Designing a nanobody against a Streptomyces leucine zipper domain-containing protein

An arginine beside a tryptophan, on one of the target's helices, is the landmark of this site, and several more arginines make the surrounding surface strongly basic. The target is a leucine zipper domain-containing protein from Streptomyces, possibly just one domain of it, and the binder is a 124-residue nanobody. All structures and outcomes here were computed, and none was measured.

Target sequence: MSHRNARLTVHGRRLLVERVRAGRPVAHVATEMGISRVTAHKWVRRWRTEGEQGLHDRSSQPRTTPHRTPAA

Starting nanobody: QVQLQESGGGLVQAGGSLRLSCAASGRTSSILDMGWFRQAPGKEREFVATVEWEDGYTVYADFVKGRFTLSRDNAKNMVYLQMNSLKPEDTAVYYCGALLVVRRPNTVRSENYWGQGTQVTVSS

Predicted structure:
């Protein structure tokens, strides 16, 4: 079982994709960021098929204020 | 410059098998990974399987459930998808996809390339 600390935020997912886009193998970036290869491949393929849109969670309702509204 | 050429699609009965092939040709610097995605009419393109070129690590979509096997031939820059126990739900255009490193004078980038697709039709 994986012992990863926390789920990637959208910013973490972008960083992962940026590093792969710089020509680095997914496995190397996954090790560097401390995430599993399975998780890294999930987000890379999301980006490959959906671009930036694929890096966001499927939406959930805003819970309450004063939290930030979603970008858009 | 870079071309991904798929082959092996066709019409098959449910429970049957097909083997897809994809060859990468042209000016490629290096392959990071290669694999297959599919798109059924009216649906988004979805992941099927990919292999990391460096060490052969392979990831499959959950719906595959052991029915498909991805393999690679590094010397020929080819991947193969053996599809067994085919179901009508597997009917789709199957696209070869590759992440390729592209070297330019002042930058190195990996870019996502797609083939033209090959039709797989599974009849009941």
């Amino acid at each position: 079982m994986s012992h990863r600390n926390a789920r990637l935020t959208v910013h973490g997912r972008r960083l992962l994709v940026e590093r792969v886009r710089a020509g680095r193998p997914v496995a190397h970036v996954a090790t560097e960021m401390g995430i599993s290869r399975v998780t890294a491949h999930k987000w890379v393929r999301r980006w490959r098929t959906e671009g930036e849109q694929g890096l966001h969670d499927r939406s959930s309702q805003p819970r309450t204020t004063p939290h930030r509204t979603p970008a858009a | 410059q870079v071309q991904l050429q798929e082959s092996g699609g066709g019409l098959v009965q449910a429970g049957g098998s097909l083997r897809l092939s994809c060859a990468a040709s042209g000016r490629t610097s290096s392959i990071l990974d290669m694999g297959w995605f599919r798109q059924a009419p009216g649906k988004e393109r979805e992941f099927v399987a990919t292999v990391e070129w460096e060490d052969g690590y392979t990831v499959y979509a959950d719906f595959v459930k052991g029915r498909f096997t991805l393999s690679r031939d590094n010397a020929k820059n080819m991947v193969y998808l053996q599809m067994n126990s085919l179901k009508p739900e597997d009917t789709a255009v199957y696209y070869c996809g590759a992440l390729l490193v592209v070297r330019r004078p002042n930058t190195v980038r990996s870019e996502n390339y797609w083939g033209q697709g090959t039709q797989v039709t599974v009849s009941s």

Residues are numbered sequentially along each chain, without an antibody numbering scheme. In the starting model, that arginine, Arg48, met the nanobody's CDR1, CDR3 and framework. CDR2 faced the target's His28, Arg37 and His41, while CDR3 also reached Val20 to Gly23. Every substitution was made in the nanobody, on the best design so far.

The first design, Y57Q, replaced a CDR2 tyrosine that rested against the target's Arg37 and His41. It was predicted to impair binding greatly, and no reliable complex emerged. Glutamine probably cannot match the broad face that an aromatic ring offers these side chains.

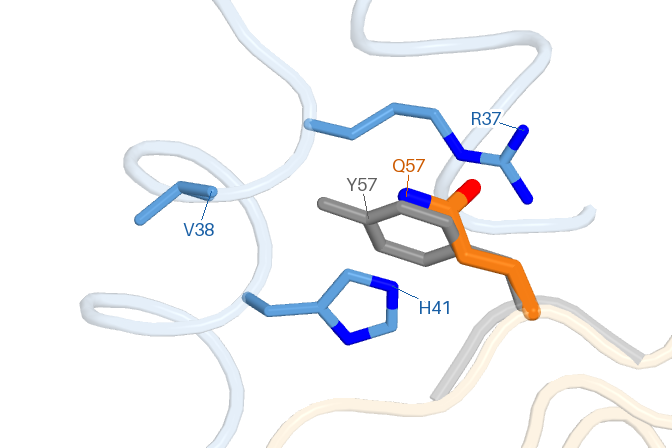
Y57Q overlaid on the earlier pose near Arg37, Val38 and His41, with the old side chain gray, the new one orange and target residues blue. Each close-up shows one of several predicted models, with close polar atoms joined by dashes; the text counts only contacts that most of the models share.

D33E/R109E lengthened a CDR1 aspartate that formed a salt bridge with the target's Arg48, and reversed a CDR3 charge lying near the target's Arg21. The modelled interaction got much weaker, with no dependable pose. Removing a like charge looks sensible, but either substitution could have been responsible.

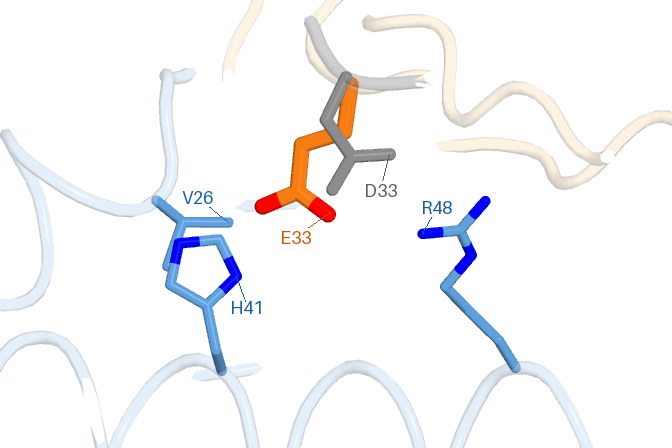
D33E overlaid on the earlier pose near Val26, His41 and Arg48.

D55Y/G97Y put tyrosines in place of a CDR2 aspartate paired with the target's Arg37 and a CDR3 glycine that grazed Arg48. This was expected to hurt badly, and the nanobody's placement became uncertain. A lost salt bridge or crowding at the glycine could explain it.

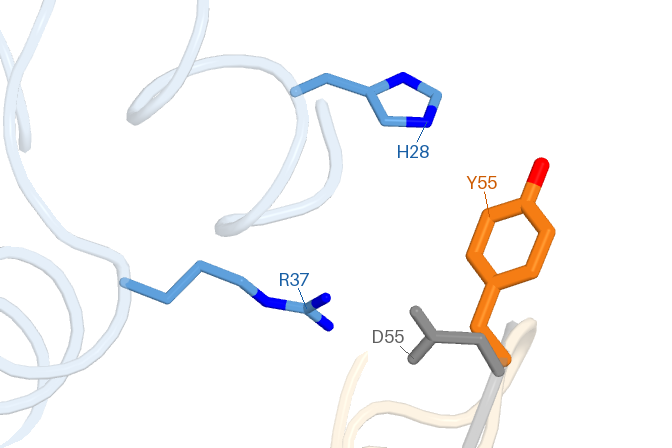
D55Y overlaid on the earlier pose near His28 and Arg37.

L32M/G97L changed the same glycine and a CDR1 leucine lying on the target's Arg24 and Pro25. The design was far inferior by the score and lacked a credible pose. Position 97 may have little room for a side chain, though the methionine could also have contributed.

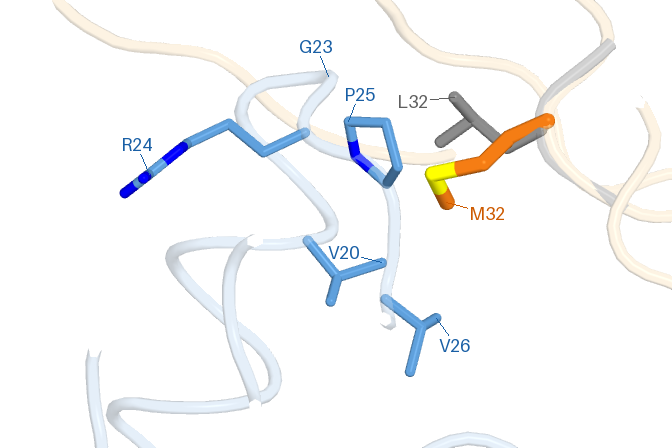
L32M overlaid on the earlier pose near Gly23, Arg24 and Pro25.

N112H altered a CDR3 asparagine that hydrogen-bonded to both the side chain and backbone of the target's Arg48. Predicted binding fell sharply. Histidine leaned on Trp47 and Arg48 but made neither hydrogen bond, suggesting that packing could not replace well-placed polar contacts.

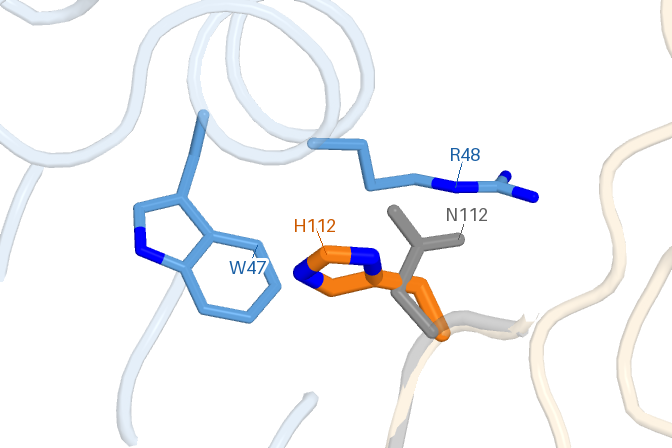
N112H beside Trp47 and Arg48.

V108P changed a CDR3 valine that only brushed the target's Arg21, Ala22 and Gly23. The modelled interaction stayed about the same, and the valine was kept. Proline brushed the same residues, as suits a position at the edge of the interface.

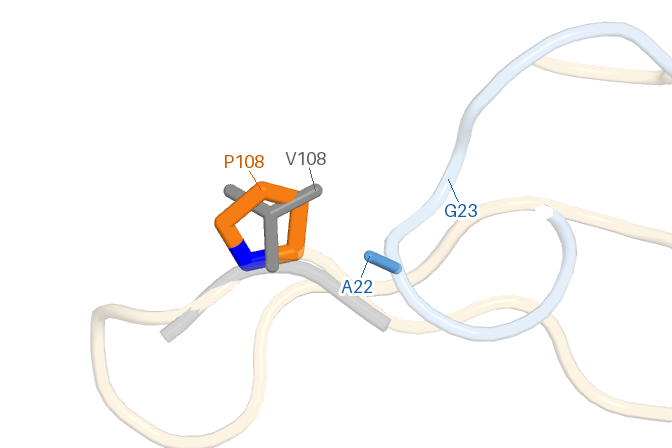
V108P beside Ala22 and Gly23.

L32Y/N112D enlarged the leucine on the target's Arg24 and Pro25 and gave a negative charge to the asparagine bonded to Arg48. The pair was predicted to impair binding severely. No trustworthy arrangement remained to show which substitution mattered more.

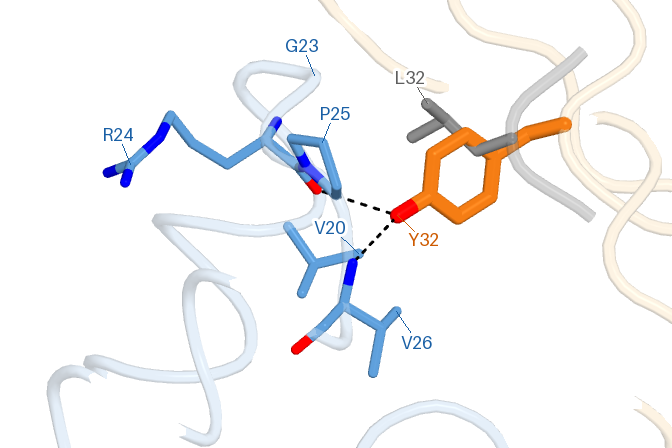
L32Y beside Gly23, Arg24 and Pro25.

N112D then changed that partner of Arg48 alone. It was inferior by the score, though less so than the pair, implying that Tyr32 had added to the loss. Aspartate formed a salt bridge with Arg48 but lost the backbone hydrogen bond. Unlike asparagine, it cannot donate a hydrogen bond from its side chain, which may be why matching the charge was insufficient.

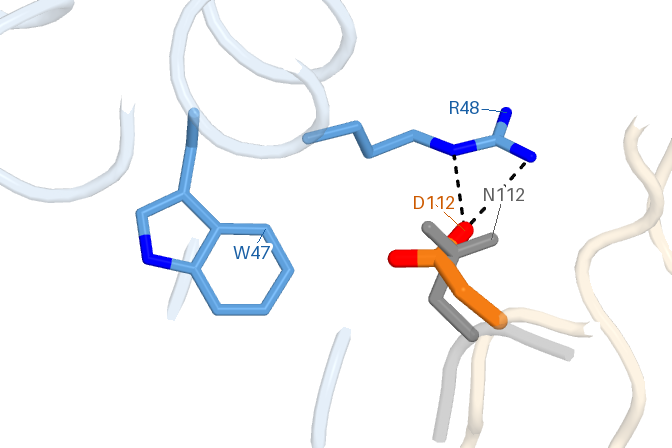
N112D beside Trp47 and Arg48.

L99Q/S110D changed two CDR3 residues, a leucine against the target's Trp47 and a serine hydrogen-bonded to the backbone of Val20 and Arg21. The modelled interaction weakened greatly, leaving no convincing pose. Glutamine may suit the tryptophan poorly, and aspartate may be repelled by backbone carbonyl oxygens.

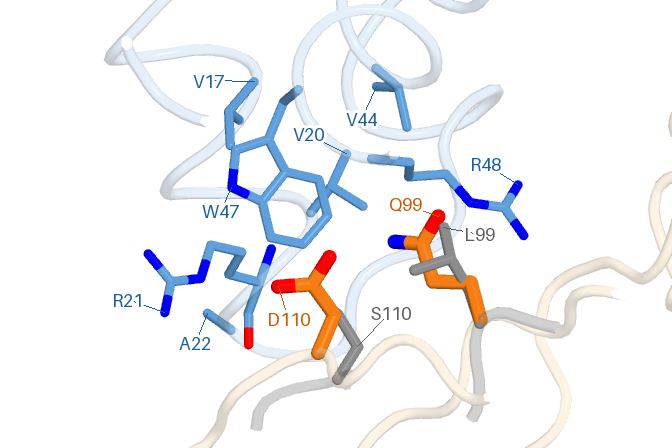
L99Q/S110D overlaid on the earlier pose near Val20, Arg21, Trp47 and Arg48.

V101S/S110D replaced that serine again, along with a CDR3 valine touching the target's Gly23. A large loss of binding was predicted, again without a settled complex. The recurrence cast suspicion on Asp110, although it was never tested alone.

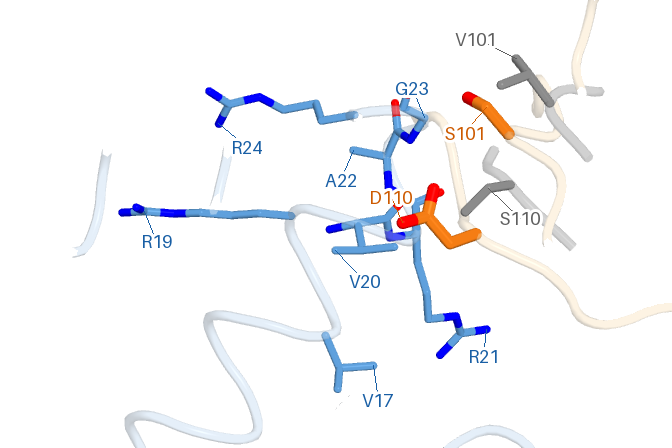
V101S/S110D overlaid on the earlier pose near Val20, Arg21 and Gly23.

E54T shortened a CDR2 glutamate that hydrogen-bonded to the target's His28. This was expected to hurt binding. Threonine made no lasting contact with the target, probably because it could not reach the histidine.

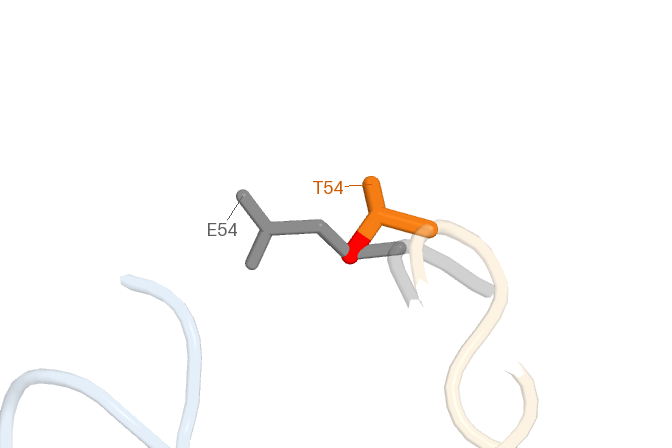
E54T, with the old binder overlaid on the new pose and no target residue close enough to draw.

E52Y/Y57W enlarged the tyrosine on the target's Arg37 and His41 and replaced a CDR2 glutamate that bonded to both of them and to the Ala27 backbone. The design was much inferior by the score, with no reliable docking. Losing the glutamate's polar network was a plausible cause, but the pair could not establish it.

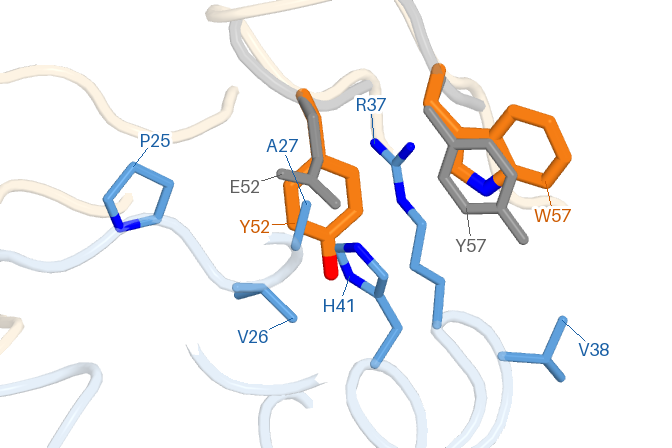
E52Y/Y57W overlaid on the earlier pose near Ala27, Arg37 and His41.

Y57L/L99I changed the tyrosine on the target's Arg37 and His41 and the leucine against Trp47. Binding was predicted to suffer heavily, and the pose was uncertain. As with glutamine, position 57 had lost its ring, which may have been the cause.

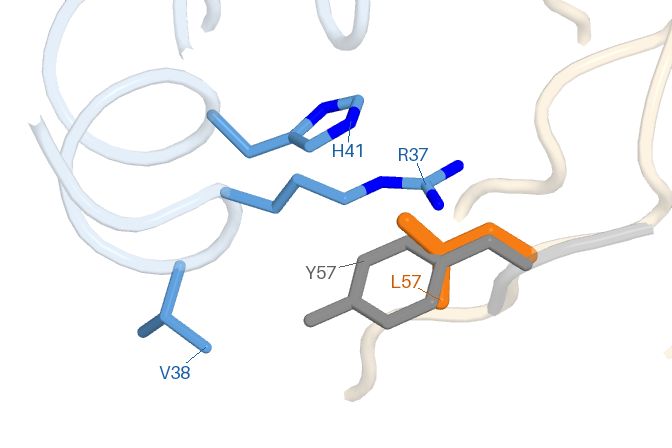
Y57L overlaid on the earlier pose near Arg37, Val38 and His41.

L32V/D33A shrank the CDR1 residues contacting the target's Arg24, Pro25 and Arg48. The modelled interaction became far weaker and had no dependable geometry. Alanine cannot form the salt bridge, and valine has less reach than leucine, so both could have contributed.

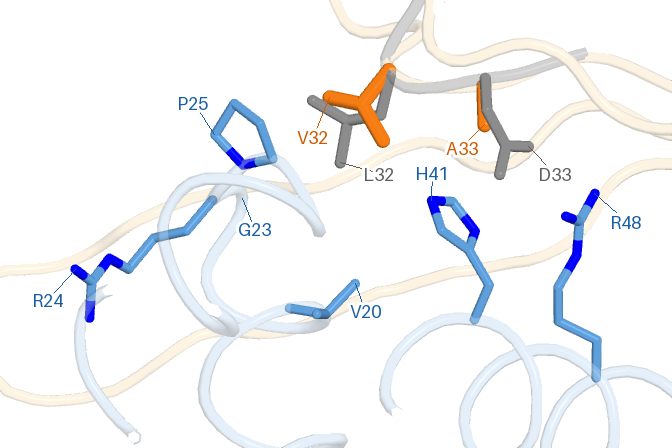
L32V/D33A overlaid on the earlier pose near Arg24, Pro25 and Arg48.

E54L/V108F replaced the glutamate bonded to the target's His28 and the peripheral valine near Ala22. The pair was predicted to impair binding. Leucine only skimmed Pro25 and His28, and phenylalanine skimmed Ala22, although the nanobody's Trp114 gained contact with Arg48. As with threonine, the missing His28 hydrogen bond was a likely cost.

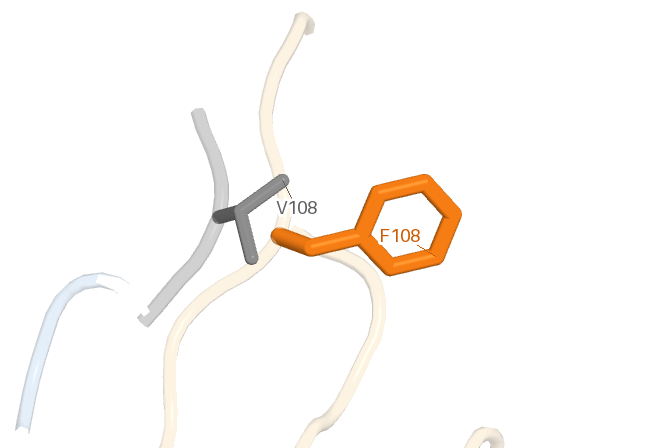
V108F, with the old binder overlaid on the new pose and no target residue close enough to draw.

D55R reversed the charge of the aspartate paired with the target's Arg37. It was expected to hurt greatly, and no credible complex formed. An attraction had presumably become a repulsion between arginines.

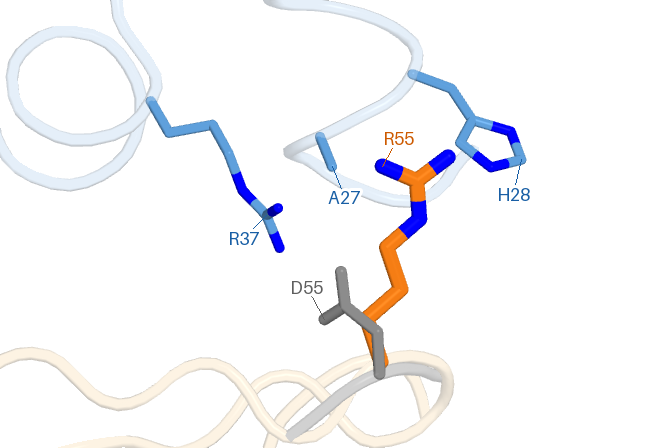
D55R overlaid on the earlier pose near Ala27, His28 and Arg37.

L99I, on its own, moved the branch point of the side chain resting on the target's Trp47. It was predicted to improve binding greatly and became the best design so far. Ile99 now lay against Arg48, as did the nanobody's Trp114. The binder's Gly97 backbone gained a hydrogen bond to Arg48, and its Glu111 gained a salt bridge with Arg21. Branching nearer the backbone may have seated CDR3 more favorably. The result also pointed to Leu57 as the liability in Y57L/L99I.

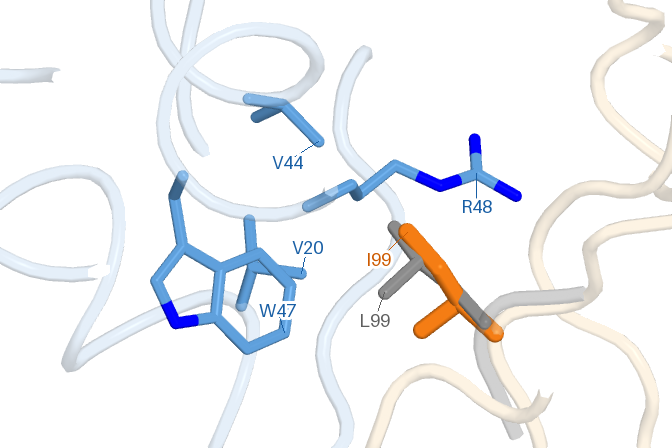
L99I near Val44, Trp47 and Arg48, with the old binder overlaid on the new pose.

Y57W/S110A, made with Ile99 in place, enlarged the ring on the target's Arg37 and His41 and removed the hydroxyl bonded to the Val20 backbone. The modelled interaction got stronger, and both substitutions were kept. Trp57 covered Val38 as well as Arg37 and His41, and the binder's Glu52 gained contact with Val26. Ala110 gave up the Val20 bond but retained the backbone pairing with Arg21 and packed against it. The wider ring may have helped, though neither substitution was isolated. Its acceptance here made Tyr52 the likelier problem in E52Y/Y57W.

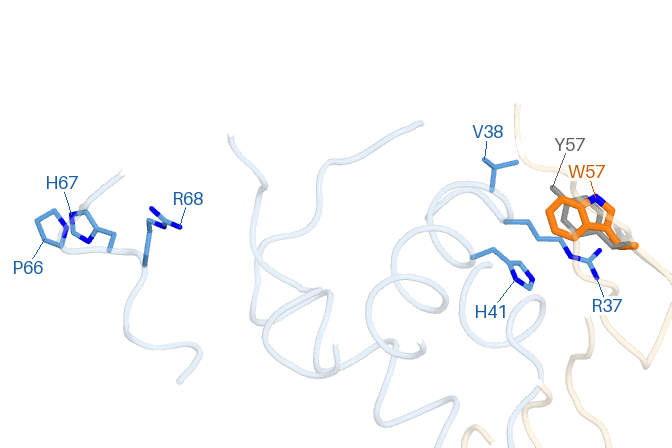
Y57W beside Arg37, Val38 and His41.

The best design overall carried Y57W/L99I/S110A. It was far superior to the start by the score, and its interface was predicted with confidence.

Final nanobody: QVQLQESGGGLVQAGGSLRLSCAASGRTSSILDMGWFRQAPGKEREFVATVEWEDGWTVYADFVKGRFTLSRDNAKNMVYLQMNSLKPEDTAVYYCGAILVVRRPNTVRAENYWGQGTQVTVSS

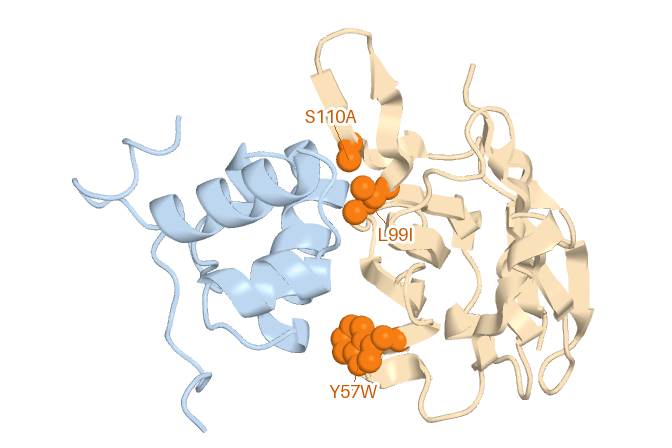
The whole final complex, with the target pale blue, the binder pale orange and the side chains that differ from the start as orange spheres.

The predictions favor a binder that surrounds the target's Arg48, using an acid at position 33, an asparagine at 112, the backbone of Gly97 and hydrophobic support from Phe37, Ile99 and Trp114. Isoleucine at 99, which touched both Trp47 and Arg48 in the final model, gave the largest predicted gain. Against the target's His28, Arg37 and His41, they favor acids at 52, 54 and 55 and a large aromatic ring at 57. Near the target's Arg21, they favor Glu111 and a small neutral residue at 110, while position 108 tolerated proline.

The predictions argue against a positive charge at 55, a nonaromatic residue at 57, histidine or aspartate at 112, and losing the hydrogen bond from 54. Bulk at 97, aspartate at 110 and replacements at 32, 33 or 52 also look risky, though these were seen only in pairs. Even on this basic surface, every design that added an acid was predicted to bind less well, so a charge has to suit the local geometry.